The binder covered a strand surface of the CSD domain-containing protein from a Marinimicrobia bacterium, where a tryptophan, two phenylalanines and a leucine lay among charged side chains and loops.

Target sequence: MIFGTIKLWNQDRGWGFIEAEDGEEYFFNIVNVRKGQRVRERAKVKFDIEETQKGTEAIHVSLT

Starting minibinder, 92 residues: SRIERILARLRRRMERARAEFERLLRLAPEEVFAEFKAEGRERMRTLEDLMRMAETADPEDQEALARLVAIFANSMEPGLAVFRREVERYLS

The binder's second and third helices lay across target Leu8, Trp15, Phe17 and Phe27, with salt bridges to target Arg13, Glu25, Lys54 and Glu57 around them. All structures and outcomes here were computed rather than measured, and real binding may differ.

## Step 1: Phe72Gln

Binder Phe72, in helix 3, rested against target Phe17 and Phe27. Modeling suggested that, upon Phe72Gln, the binder lost much of its affinity. The variant could not be placed reliably, perhaps because a polar amide was a poor partner for two aromatic rings.

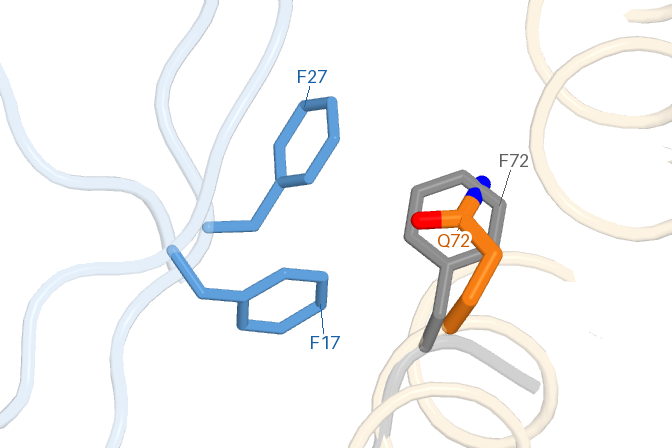
Phe72Gln is overlaid on the earlier pose, with the old side chain gray, the new one orange, and target Phe17 and Phe27 blue. These views use one predicted model apiece and draw its polar contacts as dashes; the text goes by what most predictions agree on, which may be fewer bonds.

## Step 2: Arg45Tyr

Binder Arg45, in helix 2, lay against target Arg13 despite their like charges. In the Arg45Tyr variant, the predicted interaction was greatly weakened. No dependable pose emerged, so the contacts could not explain the loss.

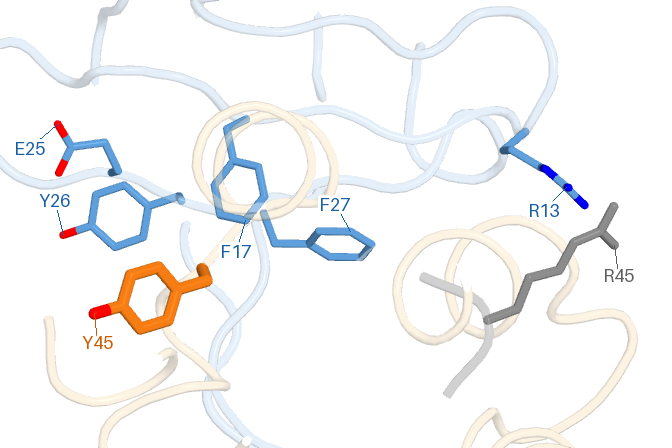
Arg45Tyr is overlaid on the earlier pose, with target Arg13, Phe17 and Phe27.

## Step 3: Met53Leu

Binder Met53, in helix 2, touched target Leu8 and Trp15. With Met53Leu, the complex was predicted to be less stable. Its geometry was uncertain, but branched leucine may have lacked methionine's flexible reach.

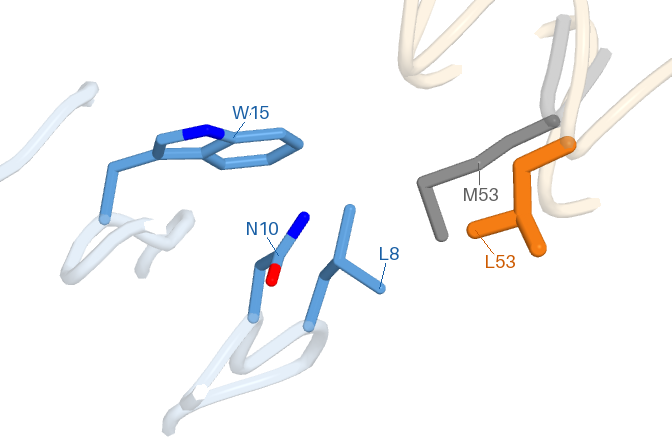
Met53Leu is shown with target Leu8, Asn10 and Trp15.

## Step 4: Arg67Tyr

Binder Arg67, in helix 3, formed a salt bridge with target Glu25, close to target Lys7. Predicted binding by the Arg67Tyr variant fell far behind that of the starting design, still the best design so far. No clear binding mode remained, possibly because neutral tyrosine could not replace the charge pair.

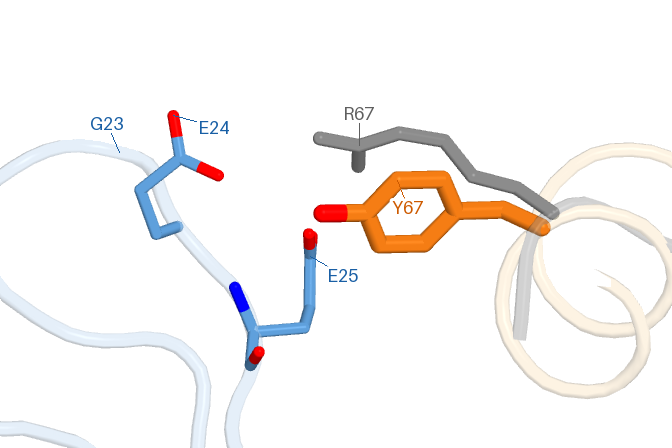
Arg67Tyr is overlaid on the earlier pose, with target Gly23, Glu24 and Glu25.

## Step 5: Leu68Tyr

Binder Leu68, in helix 3, sat against target Phe17 and Glu25. Leu68Tyr was expected to raise affinity greatly, and it was carried forward. Tyrosine kept both contacts, reached target Leu8 and hydrogen-bonded to Glu25. Its greater length and polar tip probably outweighed the loss of a hydrogen bond between binder Glu42 and target Asn29.

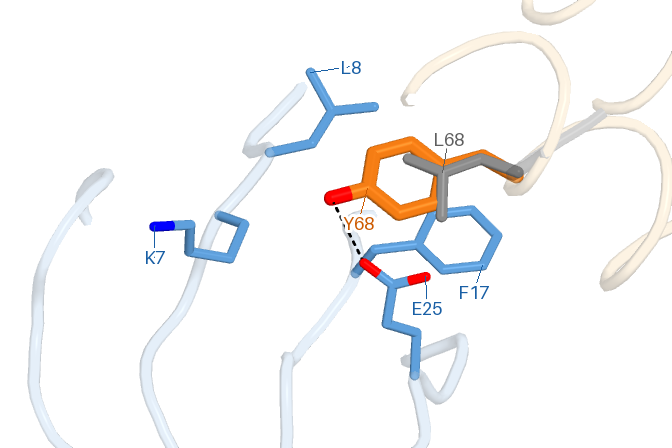
Leu68Tyr is shown with target Leu8, Phe17 and Glu25.

## Step 6: Arg45Trp/Pro78Leu

Binder Arg45 leaned on target Arg13, while Pro78 in helix 3 grazed target Gln53. Relative to the best design so far, Arg45Trp/Pro78Leu made a far poorer predicted binder. It had no trustworthy pose. The loss echoed the earlier aromatic edit at position 45, although either edit could have been responsible.

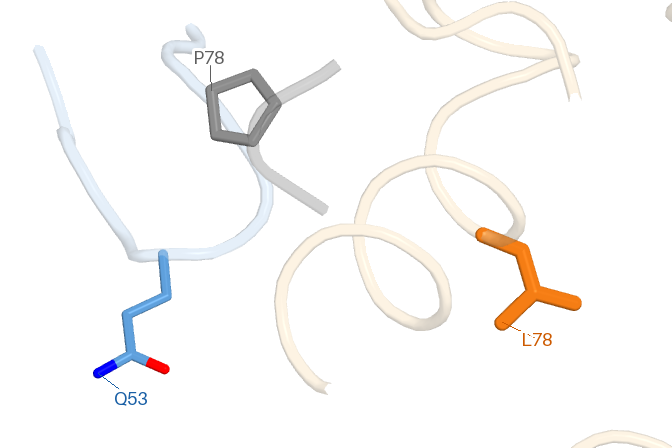
Pro78Leu is overlaid on the earlier pose, with target Gln53.

## Step 7: Phe72Leu

With Tyr68 in place, binder Phe72 rested on target Phe27. Modeling suggested that Phe72Leu cost the binder much of its affinity. Leucine still met Phe27, but binder Met53 lost contact with target Leu8. Together with the glutamine result, this suggested that the ring's size and shape mattered beyond hydrophobicity alone.

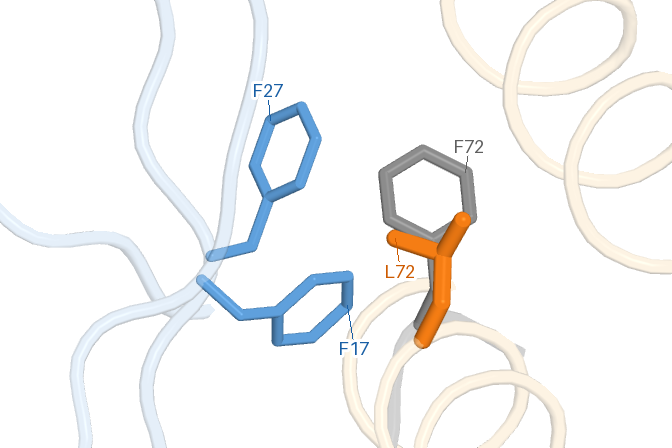
Phe72Leu is shown with target Phe17 and Phe27.

## Step 8: Ala64Arg

Binder Ala64, in helix 3, had no consistent contact with the target. In the Ala64Arg variant, the computed interaction was greatly strengthened, and the edit was kept alongside Leu68Tyr. Arginine hydrogen-bonded to the backbone of target Lys7, apparently spanning a gap that alanine was too short to cross.

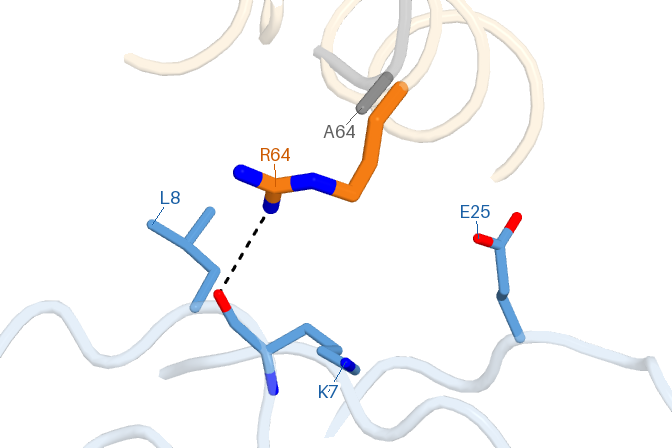
Ala64Arg is shown with target Lys7, Leu8 and Glu25.

## Step 9: Arg45Glu

Binder Arg45 still faced the positive charge of target Arg13. With Arg45Glu, the complex was predicted to be about as stable as before, and the edit was not kept. Glutamate formed a salt bridge with Arg13, and binder Asp49 gained contact with target Trp15. The new charge pair may only have repaid the cost of shedding water.

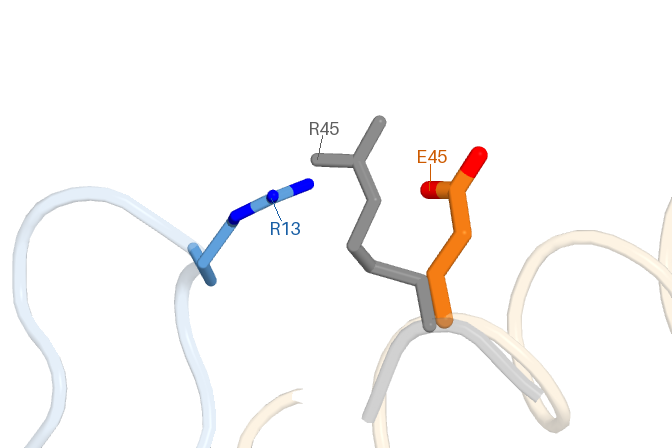
Arg45Glu is shown with target Arg13.

## Step 10: Arg45Leu/Val82Ile

Binder Arg45 adjoined target Arg13, and Val82 in helix 3 brushed target Gln53. Modeled binding by the Arg45Leu/Val82Ile variant trailed far behind that of the best design so far. Its placement was unresolved, and neither edit was isolated. Still, every variant with an uncharged residue at position 45 had fared badly, suggesting a preference for a charge of either sign.

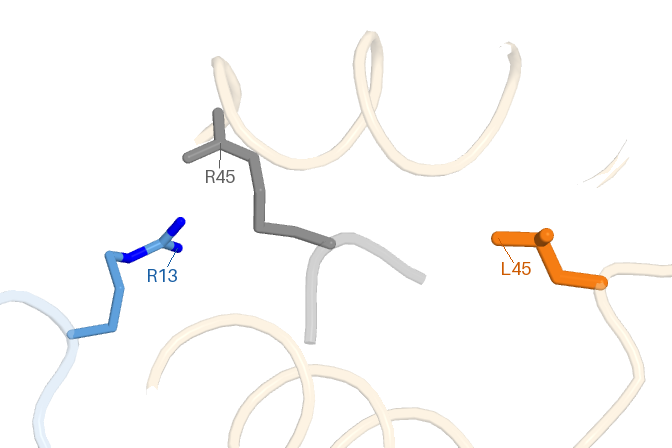
Arg45Leu is overlaid on the earlier pose, with target Arg13.

## Step 11: Arg67Pro

Binder Arg67 remained paired with target Glu25. Arg67Pro was expected to lower affinity sharply. Proline made no lasting target contact, binder Arg64 lost its bond to target Lys7, and binder Met53 shifted from target Leu8 to Trp15. Besides removing the salt bridge, as tyrosine would have, proline probably distorted helix 3.

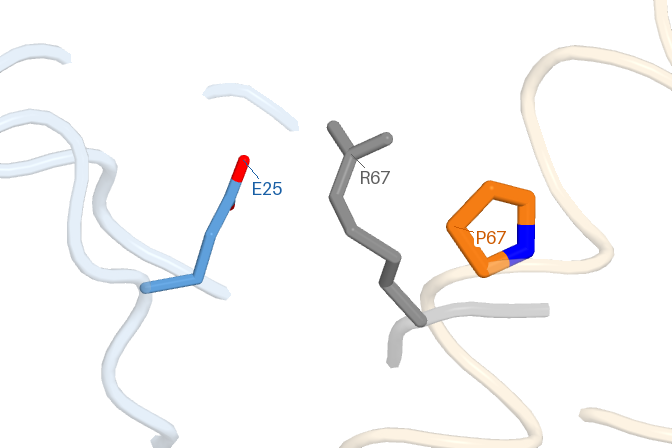
Arg67Pro is shown with target Glu25.

## Step 12: Leu50Thr

Binder Leu50, in helix 2, nestled against target Trp15 and Phe17. Compared with the best design so far, Leu50Thr gave a much poorer binder in the prediction. Threonine only skimmed Trp15, although binder Leu65 gained contact with target Leu8. The shorter, more polar side chain likely left the aromatic patch poorly covered.

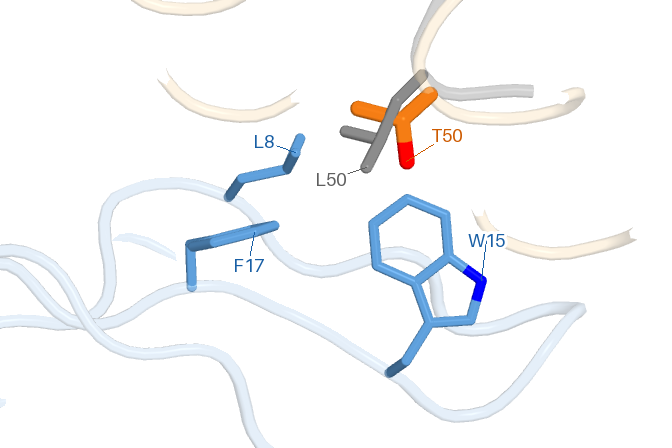
Leu50Thr is shown with target Leu8, Trp15 and Phe17.

## Step 13: Ser75Leu/Pro78Ala

In helix 3, binder Ser75 lightly touched target Lys54, Gly55 and Thr56, and binder Pro78 grazed target Gln53. Modeling suggested that, upon Ser75Leu/Pro78Ala, the binder gained affinity, and both edits were carried forward.

Leu75 fitted against target Phe27, Gly55, Thr56 and Glu57, and Ala78 met target Lys54. Binder Arg43 gained a hydrogen bond to the Lys54 backbone and binder Val82 settled against Gln53 and Lys54, while binder Thr46 left Phe27. A closer fit along this target loop probably helped, though neither edit could be credited alone.

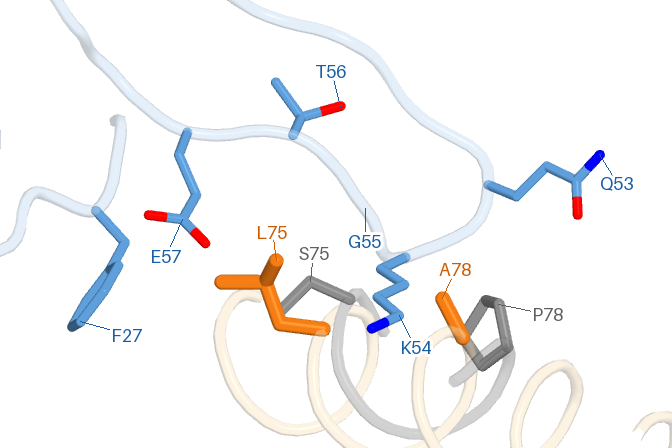
Ser75Leu/Pro78Ala is shown with target Phe27 and Gln53 through Glu57.

## Step 14: Tyr68Arg

Binder Tyr68 lay across target Leu8, Phe17 and Glu25. In the Tyr68Arg variant, the predicted interaction was roughly preserved, and tyrosine stayed. Arginine covered the same residues and formed a salt bridge with Glu25, but binder Arg67 lost its own bridge there, and binder Arg64 lost its bond to target Lys7. These changes may have canceled out.

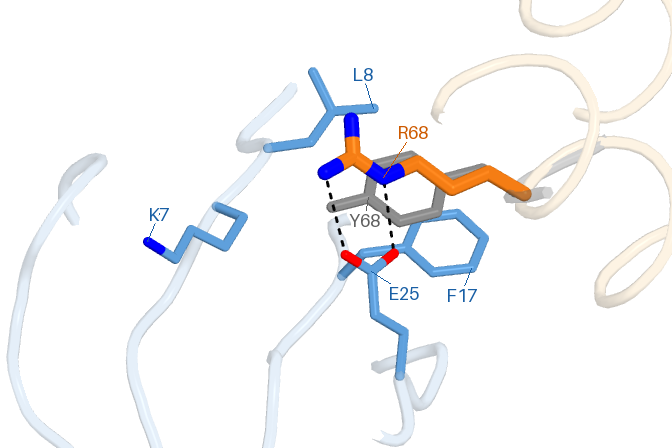
Tyr68Arg is shown with target Lys7, Leu8, Phe17 and Glu25.

## Step 15: Asp49Ala/Leu75Tyr

Binder Asp49, in helix 2, by now scarcely reached target Arg13 and Trp15, while binder Leu75 covered target Phe27 and Gly55 through Glu57. With Asp49Ala/Leu75Tyr, the modeled complex was about as stable as before, and neither edit was kept.

Ala49 grazed Trp15, and Tyr75 retained leucine's contacts while hydrogen-bonding to Glu57. Binder Phe72 regained target Phe17, but binder Arg43 lost its salt bridge to Glu57, possibly offsetting the gains.

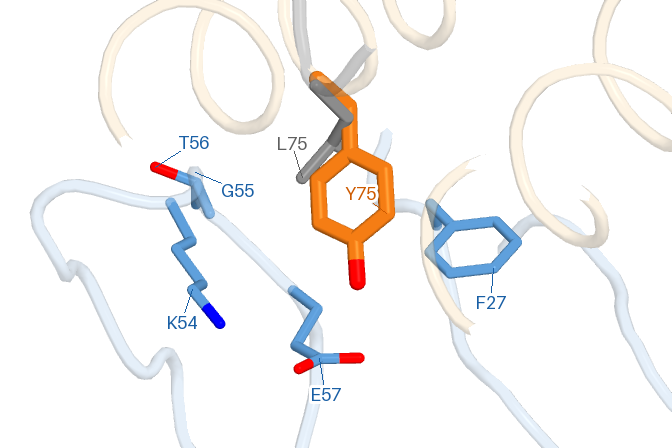
Leu75Tyr is shown with target Phe27 and Lys54 through Glu57.

## Step 16: Glu39Met/Arg43Gln

In helix 2, binder Glu39 formed a salt bridge with target Lys54, while binder Arg43 bonded to that residue's backbone and paired with target Glu57. Predicted binding by the Glu39Met/Arg43Gln variant trailed that of the best design so far. Met39 still touched Lys54, Gln43 had no stable target partner, and binder Arg64 lost its bond to target Lys7. Removing both charge pairs was a plausible cause, with each edit's share unknown.

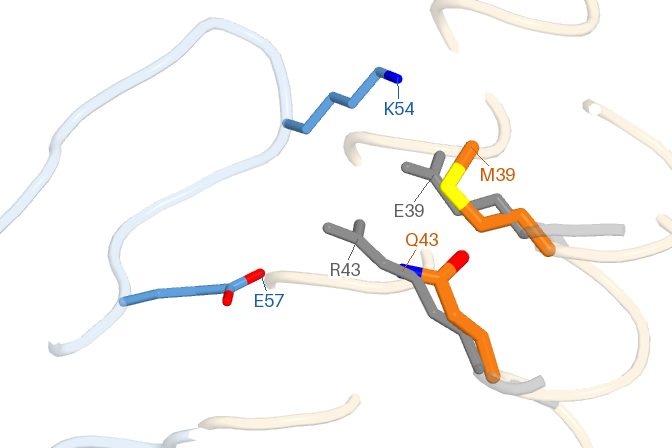
Glu39Met/Arg43Gln is shown with target Lys54 and Glu57.

## The resulting design

The best design overall carried Ala64Arg/Leu68Tyr/Ser75Leu/Pro78Ala. It had a confidently modeled interface and was predicted to bind far better than the starting design.

Final sequence: SRIERILARLRRRMERARAEFERLLRLAPEEVFAEFKAEGRERMRTLEDLMRMAETADPEDQERLARYVAIFANLMEAGLAVFRREVERYLS

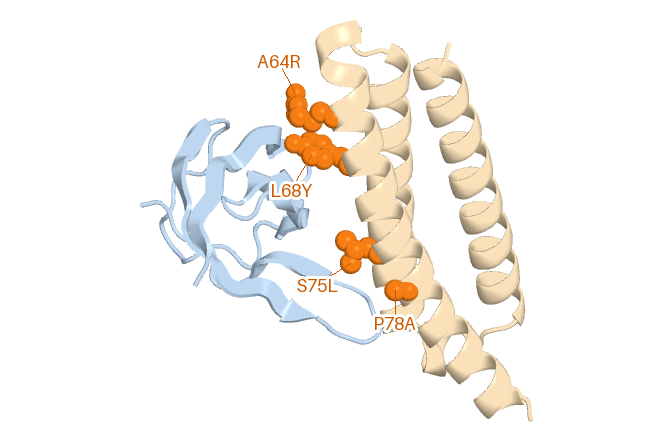
The final complex is shown with the target pale blue, the binder pale orange and the side chains that differ from the start as orange spheres.

## What the predictions favored

Over the target's aromatic patch and Leu8, the predictions favored well-fitted hydrophobic binder residues: leucine at 50, methionine at 53 and phenylalanine at 72. Position 68 suited a long side chain with a polar end, tyrosine or arginine, reaching target Leu8, Phe17 and Glu25. Beside the target's Lys54 loop, leucine at 75 with alanine at 78 did well, and tyrosine at 75 was tolerated alongside Asp49Ala.

Around the rim, the predictions favored charged binder residues: Arg64 for the backbone of target Lys7, Arg67 for target Glu25, and Glu39 with Arg43 for target Lys54 and Glu57. Position 45 accepted arginine or glutamate. The predictions argued against aromatic or aliphatic residues there, smaller or more polar residues at 50 and 72, leucine at 53, tyrosine or proline at 67, and neutralizing positions 39 and 43 together.